Shaping a nanobody against the antiterminator Rof

The surface at issue on Rof, a transcriptional antiterminator from Hydrogenovibrio, consists of a helix near the start of the chain and a neighboring beta strand. Both carry a mix of charged and hydrophobic side chains. No experiments stand behind what follows: the structures and the effects on binding are all computed predictions.

The target sequence is: MSISCHLYDQFEIAIMKHQQVKLSFHANKPDFVGHLKDLRTREGKEFVITESGDEICLDDVTDITVV

The starting nanobody is: QVQLQESGGGLVQAGSSLRLACAATGSIFKIIGAGWYRQAPGKQRGMVAIITSSGRPYYADSVKGRFTISRDNAKNTVYLQMNSLKPEDTATYYCHALVATEEDSSYHYSLYWGQGTQVTVSS

Predicted structure:
């Protein structure tokens, strides 16, 4: 599956370029719009950390776009 | 304590090549994504090149075909090969990297900047 590798690269770039992004999620969860600060791996799962400090598990994300 | 140290800058004539290196030192597990930014006097700092953890490079339009970013994960070092240099490439070049540090049973990833290395291209 190359889709998750593609999404991971987009997260890296968005963090490094300090881009505003929209994240879409599974199961009718509201979109996140904002900046991302860094990444974290914990117990084999990967998380993105928002500028406000919230953690979002990458398993929950279906799409990332620059806005 | 993670530090990024740039090297390889200098004064060269137009058409010349330079190779920049950025070494990450300290308590480091690995570099995730890394890149080079540059800033000329009176201008905003801008992206030059980024290389992701998967090894994919991304370039600013102004350097495509002339610059090549690469990485040596064993040495925690990122390189920028700059060919066919132009006077407009004159700037301070900054290393910028997302670096993983190990903490108990998890990894923390943080952004770091280097102190910069000067590249001056004379006509």
């Amino acid at each position: 599956m190359s889709i998750s590798c593609h999404l991971y690269d987009q997260f890296e770039i968005a963090i490094m370029k300090h881009q505003q992004v929209k994240l879409s999620f599974h199961a009718n969860k509201p979109d996140f719009v904002g900046h991302l600060k860094d990444l974290r791996t914990r117990e084999g799962k990967e998380f993105v950390i928002t500028e406000s400090g919230d953690e979002i598990c990458l398993d929950d994300v279906t799409d990332i776009t620059v806005v | 304590q993670v530090q990024l140290q740039e090297s390889g800058g200098g004064l060269v004539q137009a058409g010349s090549s330079l190779r920049l290196a950025c070494a990450a030192t300290g308590s480091i597990f690995k570099i995730i994504g890394a890149g080079w930014y540059r800033q000329a006097p009176g201008k905003q700092r801008g992206m030059v090149a980024i290389i992701t953890s998967s090894g994919r490079p991304y370039y600013a339009d102004s350097v495509k075909g002339r610059f090549t970013i690469s990485r040596d994960n064993a040495k925690n070092t990122v390189y920028l090969q700059m060919n066919s240099l132009k006077p407009e490439d004159t700037a301070t070049y900054y290393c910028h990297a997302l670096v993983a540090t190990e903490e108990d049973s998890s990894y923390h990833y943080s952004l770091y900047w280097g102190q910069g290395t000067q590249v001056t291209v004379s006509s």

In each round, a script makes a few edits to the template, meaning the best design so far. The edits fall in the nanobody's binding loops, CDR1, CDR2 and CDR3. Residues are numbered sequentially along each chain, without an antibody numbering scheme.

Round 1 tries G33N, Y58N and H96F, one edit in each loop, and the result is inferior by the score. Neither the starting nanobody nor this variant can be placed reliably on Rof, so contacts cannot explain the difference.

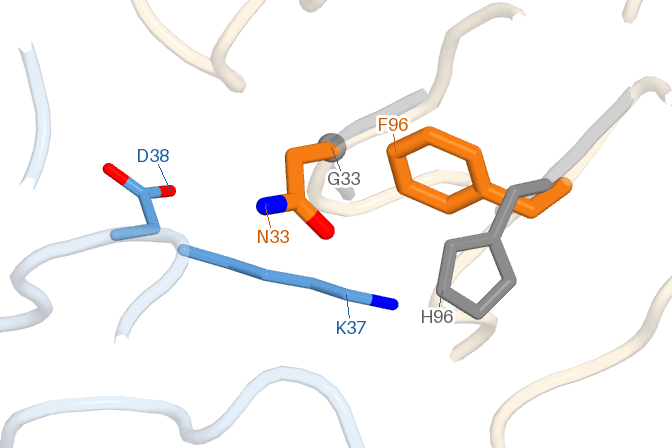
G33N and H96F near Rof Lys37 and Asp38, with the old binder laid onto the new pose, old side chains in gray, new ones in orange and target residues in blue. In every panel, a dashed line is a polar contact in that particular model; the text goes by what most predictions agree on, which may be fewer bonds.

Round 2 puts T52K, S54H and R56H into CDR2, and the calculation disfavors them. Two small hydroxyl-bearing residues become larger, and the binding position remains unsettled.

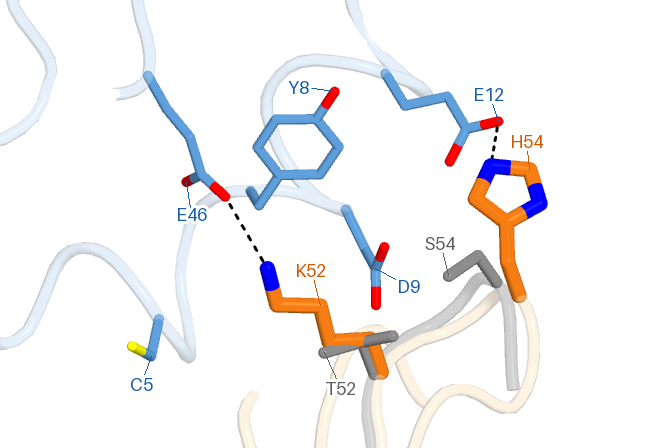
T52K and S54H near Rof Tyr8, Asp9 and Glu12, with the old binder laid onto the new pose.

In round 3, G33Y and R56Y give a poorer predicted binder. Tyrosine is common in antibody interfaces, but adding it at these two sites produces no trustworthy complex.

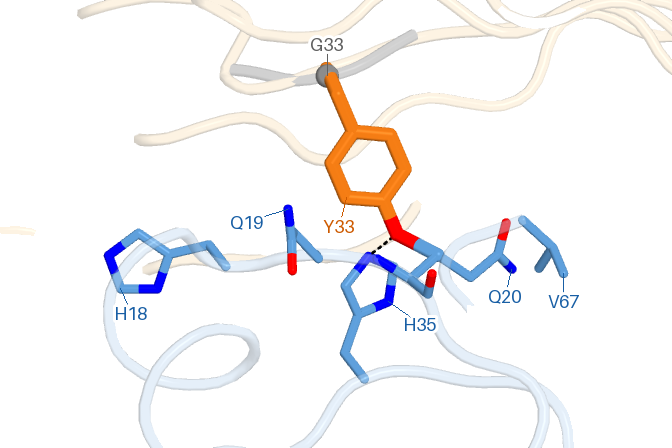
G33Y near Rof His18, Gln19 and Gln20, with the old binder laid onto the new pose.

Round 4 trims CDR2 with S53G, S54A and Y58G, which together are expected to hurt. The loop gives up hydroxyl groups and an aromatic ring, and its placement is still too uncertain to interpret.

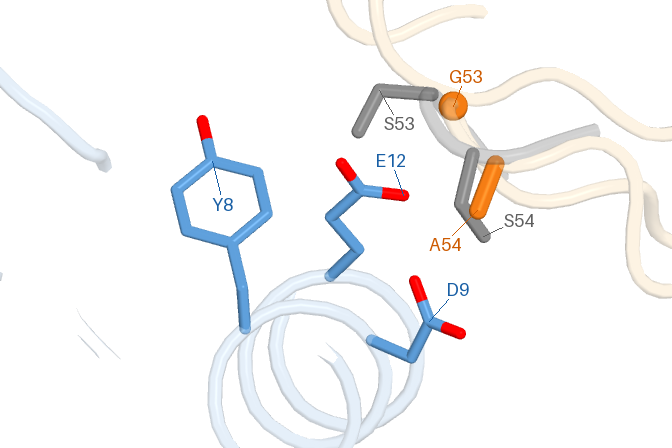
S53G and S54A beside Rof Tyr8, Asp9 and Glu12.

Round 5 combines A34M, S53D and H108Y and is disfavored. Extra bulk in CDR1, an acid in CDR2 and a different ring in CDR3 leave the docking unresolved. The starting sequence remains the template.

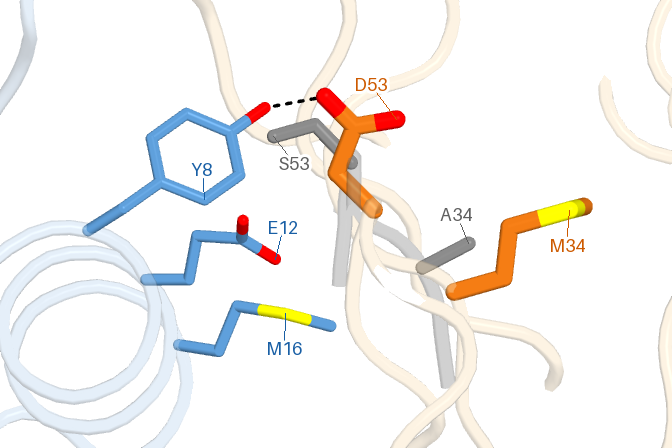
S53D and A34M beside Rof Tyr8, Glu12 and Met16.

Round 6 combines G33S, S106L and Y109T and yields a far better predicted binder. The nanobody now has a defined position. Its Ser33 rests against Glu12 on the Rof helix, while Leu106 in CDR3 lies against Arg42 on the Rof strand. The binder's Thr109 packs against Rof Leu39, pairs with it backbone to backbone, and also hydrogen bonds to that backbone through its side chain.

Threonine suits extended chain conformations, so it plausibly helps CDR3 lie along the strand, although no single edit can be given the credit. All three enter the template.

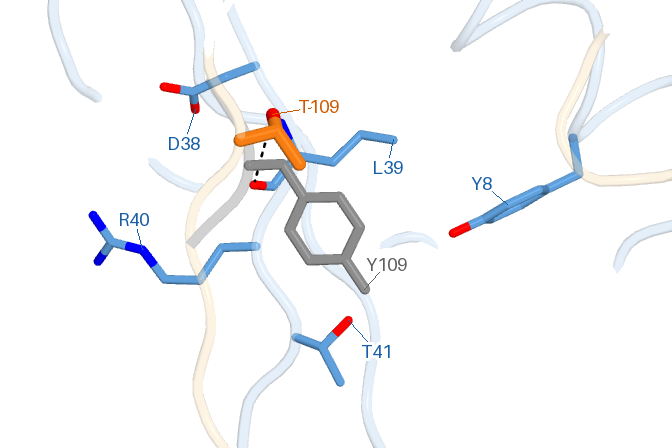
Y109T among Rof Tyr8, Asp38, Leu39, Arg40 and Thr41.

Round 7 makes S33A, L106E and H108R, and the design is superior by the score. Ala33 keeps the contact with Rof Glu12 and adds Rof Met16, a natural partner for a methyl group. Glu106 lies against Rof Thr41 and Arg42 and hydrogen bonds to the backbone of Rof Glu43, bringing an acid to a basic stretch.

There are apparent costs. His108 packed against Rof Arg40 and hydrogen bonded to it, whereas Arg108 sets one positive charge beside another. The binder's Tyr107 also loses a hydrogen bond to Rof Thr41. The gains presumably outweigh these, and all three edits are carried forward.

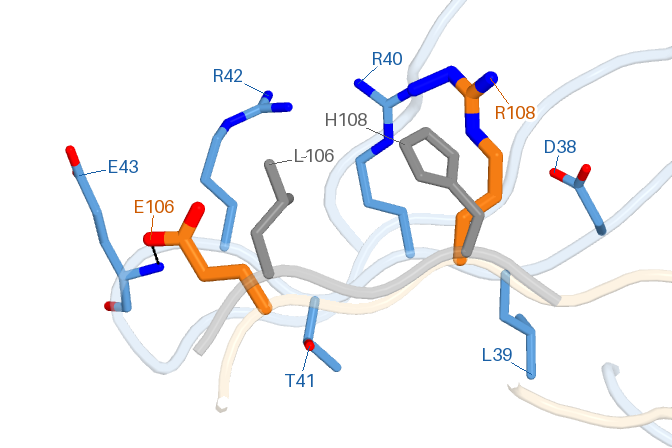
H108R and L106E along Rof residues Asp38 to Glu43.

Round 8 tests I50R, S53L and Y107D, a set that is strongly disfavored. The complex can no longer be modelled with confidence. In the template, Ile50 sits against Rof Met16 and Lys17, Ser53 hydrogen bonds to Rof Glu12, and Tyr107 pairs with Rof Thr41. Putting charges at two packing sites while removing a hydroxyl may disturb the hold on helix and strand at once.

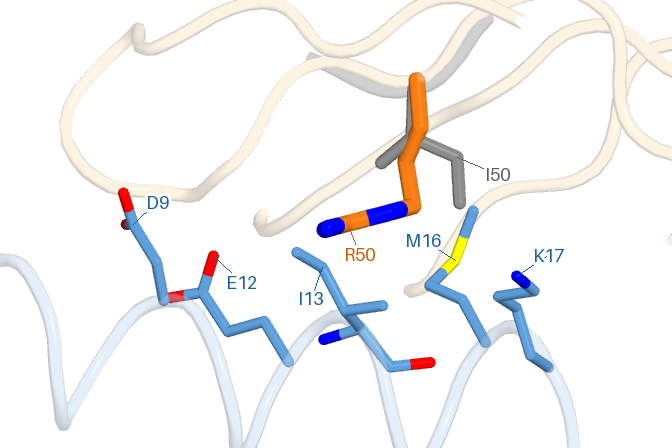
I50R near Rof Ile13, Met16 and Lys17, with the variant laid onto the earlier design's pose.

In round 9, S105G and T109I make a much poorer predicted binder. Ser105 only grazed Rof Thr41, and glycine has no lasting contact. Ile109 retains the backbone pairing with Rof Leu39 but lacks threonine's side-chain hydrogen bond. The binder's Leu98 shifts from Rof Leu39 toward the helix, and its Ala33 loses Rof Met16. Extra bulk at 109 or a floppier loop could be responsible.

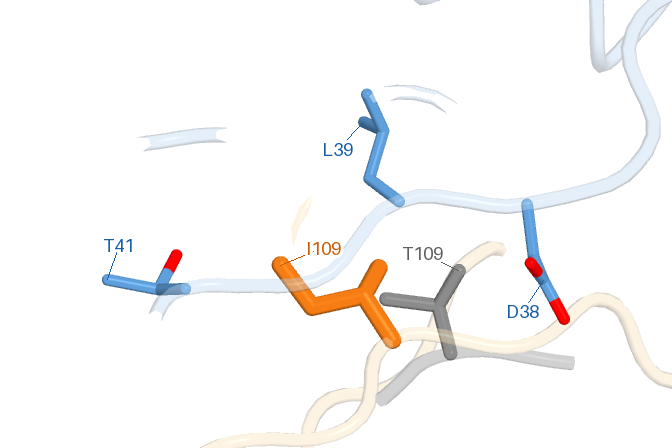
T109I beside Rof Asp38, Leu39 and Thr41.

Round 10 brings S53G, Y58N and Y107D, which are expected to hurt. Gly53 holds Rof Glu12 through its backbone alone. Asn58 trades tyrosine's contacts with Rof Asp9 and Ile13 for a hydrogen bond to Rof Lys17. Asp107 merely brushes Rof Arg40, and both it and the binder's Thr109 lose their backbone pairing. Aspartate is a poor strand former, which may explain why CDR3 comes unzipped.

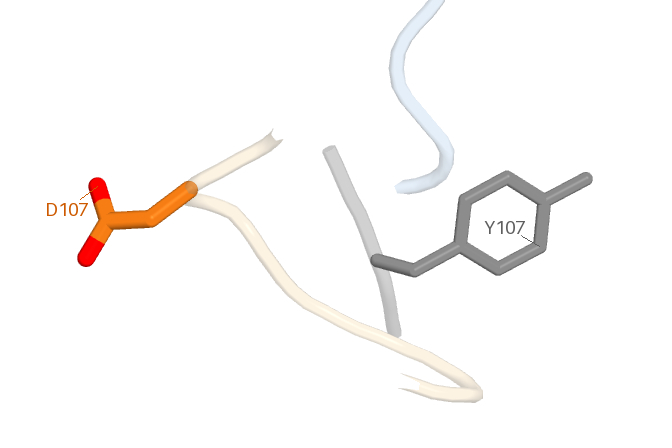
Y107D, with the old binder laid onto the new pose and no Rof residue close enough to draw.

Round 11 pairs I50V with L111F and is far inferior by the score. The shorter Val50 keeps Rof Met16 but loses Rof Lys17. Phe111 retains leucine's packing with Rof Ile15 and Met16 and extends to Rof Asp38 and Leu39. Meanwhile, the binder's Ile32 and Ala33 leave Rof Glu12, and its Ser54 loses a hydrogen bond to Rof Asp9. The added contacts seem to come at the expense of the fit along the helix.

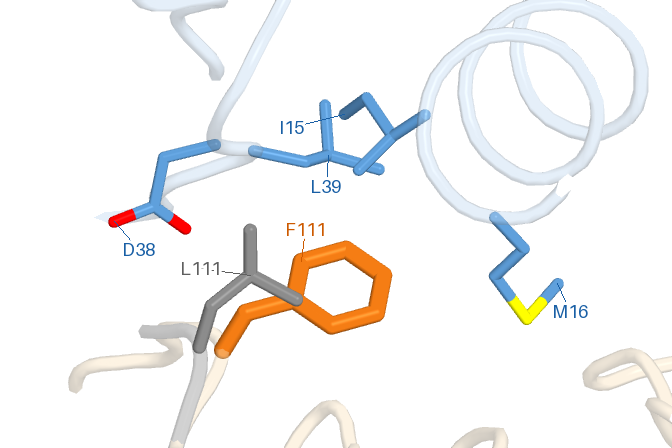
L111F near Rof Ile15, Met16, Asp38 and Leu39, with the old binder laid onto the new pose.

Round 12 introduces R56I, Y58G and T109N, and the calculation disfavors the result. Ile56 replaces a salt bridge to Rof Asp9 with simple packing, and Gly58 gives up Rof Asp9 and Ile13. Asn109 hydrogen bonds with Rof Asp38 and Leu39, but the backbone-to-backbone pairing is gone. Losses on either helix or strand could account for the decline.

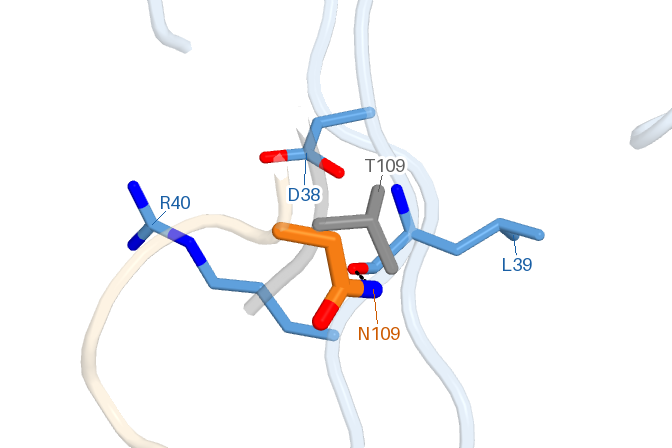
T109N beside Rof Asp38, Leu39 and Arg40.

Round 13 introduces I32N and S110H, and the calculation favors the result. Ile32 only leaned on Rof Glu12, whereas Asn32 hydrogen bonds to both Rof Glu12 and Tyr8. An amide looks better suited to this polar spot than a hydrocarbon.

Position 110 makes no persistent contact before or after, though it could influence the loop's shape. The binder's Glu106 exchanges its contacts with Rof Thr41 and Glu43 for a salt bridge to Rof Arg40, and its Leu98 moves from Rof Leu39 to Glu12. Both edits join the template.

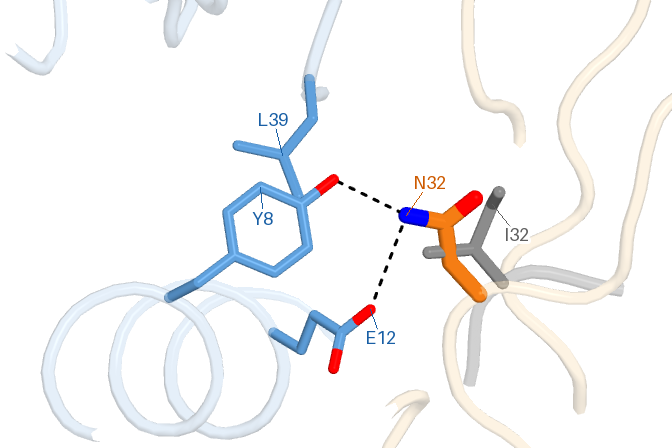
I32N beside Rof Tyr8, Glu12 and Leu39.

In round 14, T52N and R108Y are expected to hurt considerably. Thr52 hydrogen bonded to Rof Asp9 and packed against it and Rof Ile13, but Asn52 keeps only the packing with Asp9. Tyr108 removes the like-charge pairing with Rof Arg40, yet the binder's Glu106 stops packing there, and its Ala33 and Leu98 lose Rof Glu12. Relieving the repulsion apparently does not make up for the looser fit.

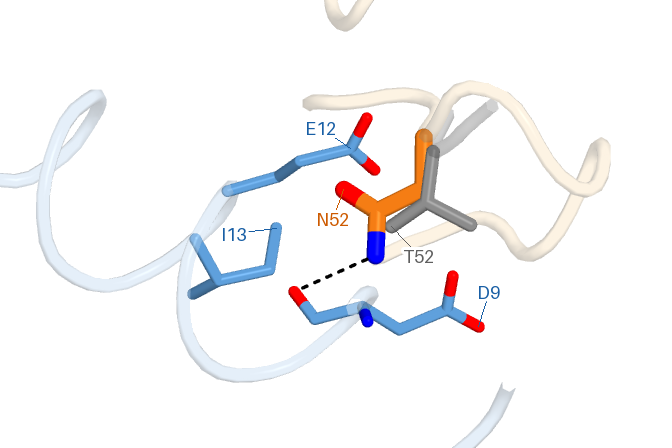
T52N beside Rof Asp9, Glu12 and Ile13.

Round 15 tries S53T, S54F and L98Y, giving a far poorer predicted binder. Thr53 preserves serine's bonds to Rof Glu12. Phe54 swaps a hydrogen bond to Rof Asp9 for packing against Rof Cys5 and Tyr8, while Tyr98 leaves Rof Glu12 and bonds to Rof Asp38 and Leu39. The binder's Glu106 loses its salt bridge to Rof Arg40. The new rings may be displacing polar contacts worth more than those they add.

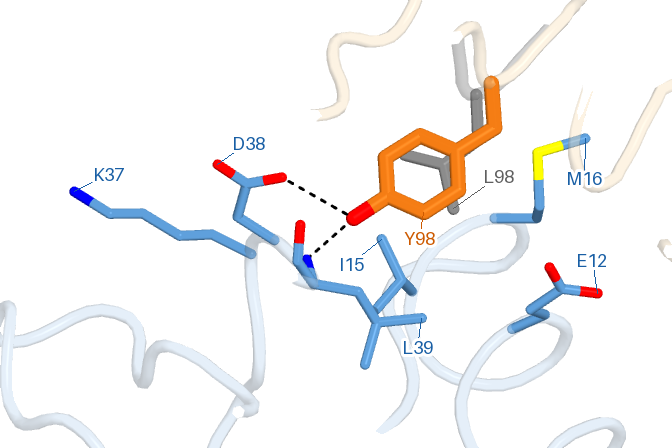
L98Y among Rof Glu12, Ile15, Asp38 and Leu39.

Round 16 tries Y58E, T109V and L111P, and the design is about level with the template by the score. Glu58 exchanges packing against Rof Ile13 for a salt bridge to Rof Lys17. Val109, close to threonine in shape, loses the side-chain hydrogen bond but still pairs with Rof Leu39. Pro111 keeps Rof Ile15 and releases Rof Met16, which gains contacts from the binder's His96 and Leu98. Gains and losses seem to cancel, and the template stays as it is.

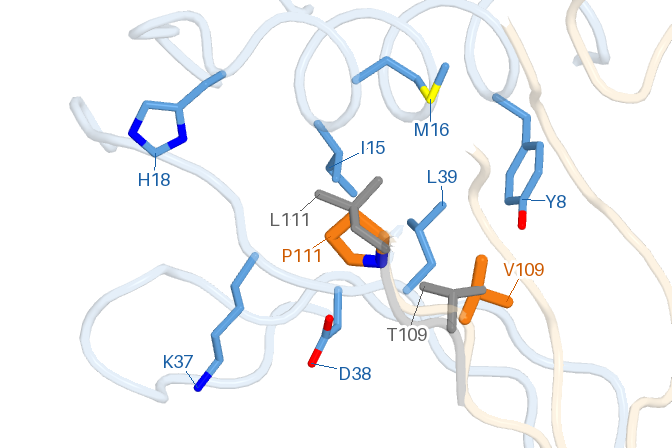
T109V and L111P near Rof Ile15, Met16, Asp38 and Leu39.

Round 17 makes A33G, Y107M and T109F and is heavily disfavored. Gly33 gains a backbone hydrogen bond to Rof Glu12 but loses alanine's packing against it and Rof Met16. Met107 and Phe109 both preserve the strand pairing. The phenylalanine also reaches Rof Arg40, where the binder's Glu106 no longer packs, and the binder's Ile50 and Leu98 lose Rof Ile13 and Ile15, respectively. The missing methyl and the bulky ring are both plausible causes.

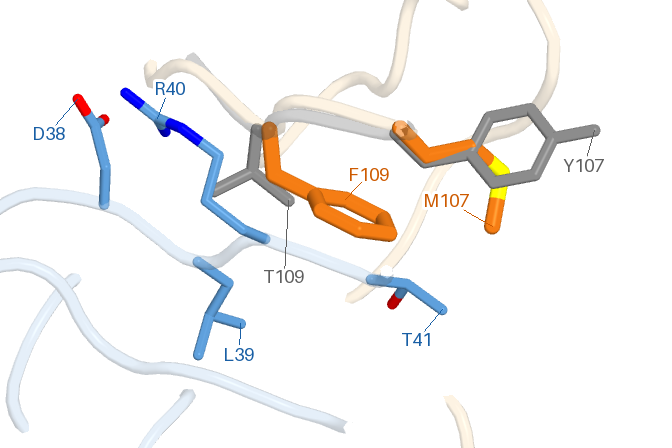
T109F and Y107M along Rof Asp38, Leu39, Arg40 and Thr41.

Round 18 places T52R and S53R in CDR2, and the variant is inferior by the score. Arg52 still packs against Rof Asp9 and Ile13 but lacks threonine's hydrogen bond. Arg53 reaches Rof Tyr8 and forms a salt bridge with Rof Glu46, giving up the side-chain bond to Rof Glu12. The binder's Tyr58 gains Rof Lys17, while its Leu98 and Leu111 lose some helix packing. Although their charge suits this acidic patch, the arginines may be too long to fit it closely.

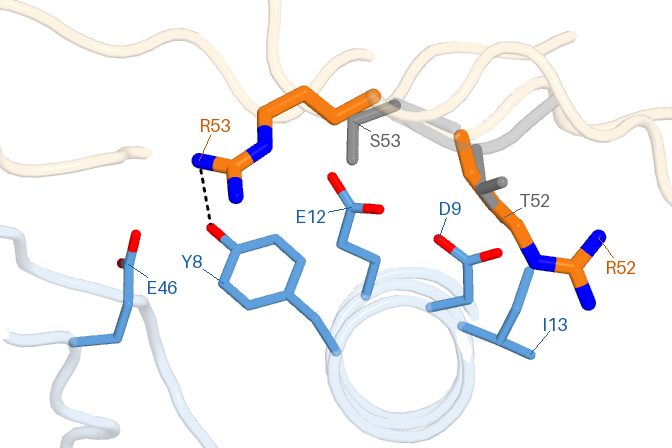
S53R and T52R near Rof Tyr8, Asp9, Glu12, Ile13 and Glu46.

The best design overall is the template from round 13, which differs from the start by I32N, G33A, S106E, H108R, Y109T and S110H. It is a far better predicted binder than the starting nanobody, and its interface is modelled with confidence.

Its sequence is: QVQLQESGGGLVQAGSSLRLACAATGSIFKINAAGWYRQAPGKQRGMVAIITSSGRPYYADSVKGRFTISRDNAKNTVYLQMNSLKPEDTATYYCHALVATEEDSEYRTHLYWGQGTQVTVSS

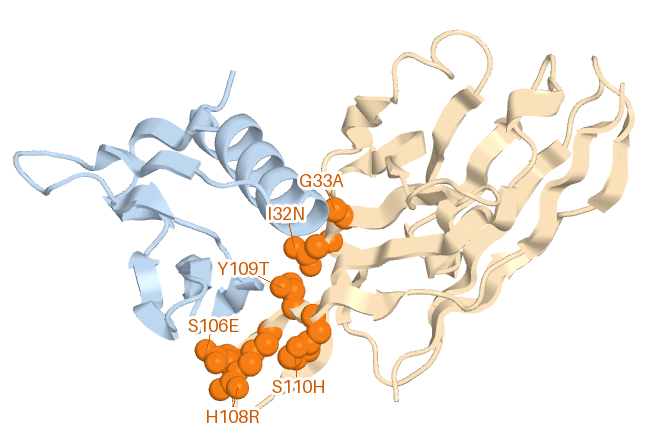
The whole final complex, with Rof in pale blue, the nanobody in pale orange and side chains that differ from the start as orange spheres.

The predictions favor a binder that holds the Rof helix and strand together. On the polar part of the helix, Rof Tyr8, Asp9 and Glu12 are met by compact hydrogen-bonding side chains: the binder's Asn32, Thr52, Ser53 and Ser54. The hydrophobic part, Rof Ile13, Ile15 and Met16, is covered by the binder's small Ala33 and medium-sized Ile50, Leu98 and Leu111, supported by Tyr58 and His96.

Along the strand, the predictions favor backbone pairing of binder positions 107 and 109 with Rof Thr41 and Leu39, plus an acid at 106 beside Rof Arg40 and Arg42. Position 109 appears to suit a small branched residue: threonine or, in one combination, valine.

Because the edits come in groups, the warnings are inferences. The calculations disfavor designs with aspartate at 107, larger residues at 52 or 109, and aromatic rings at 54, 98 or 111. On this surface, a new contact deserves caution when it comes with the loss of close packing or hydrogen bonds elsewhere.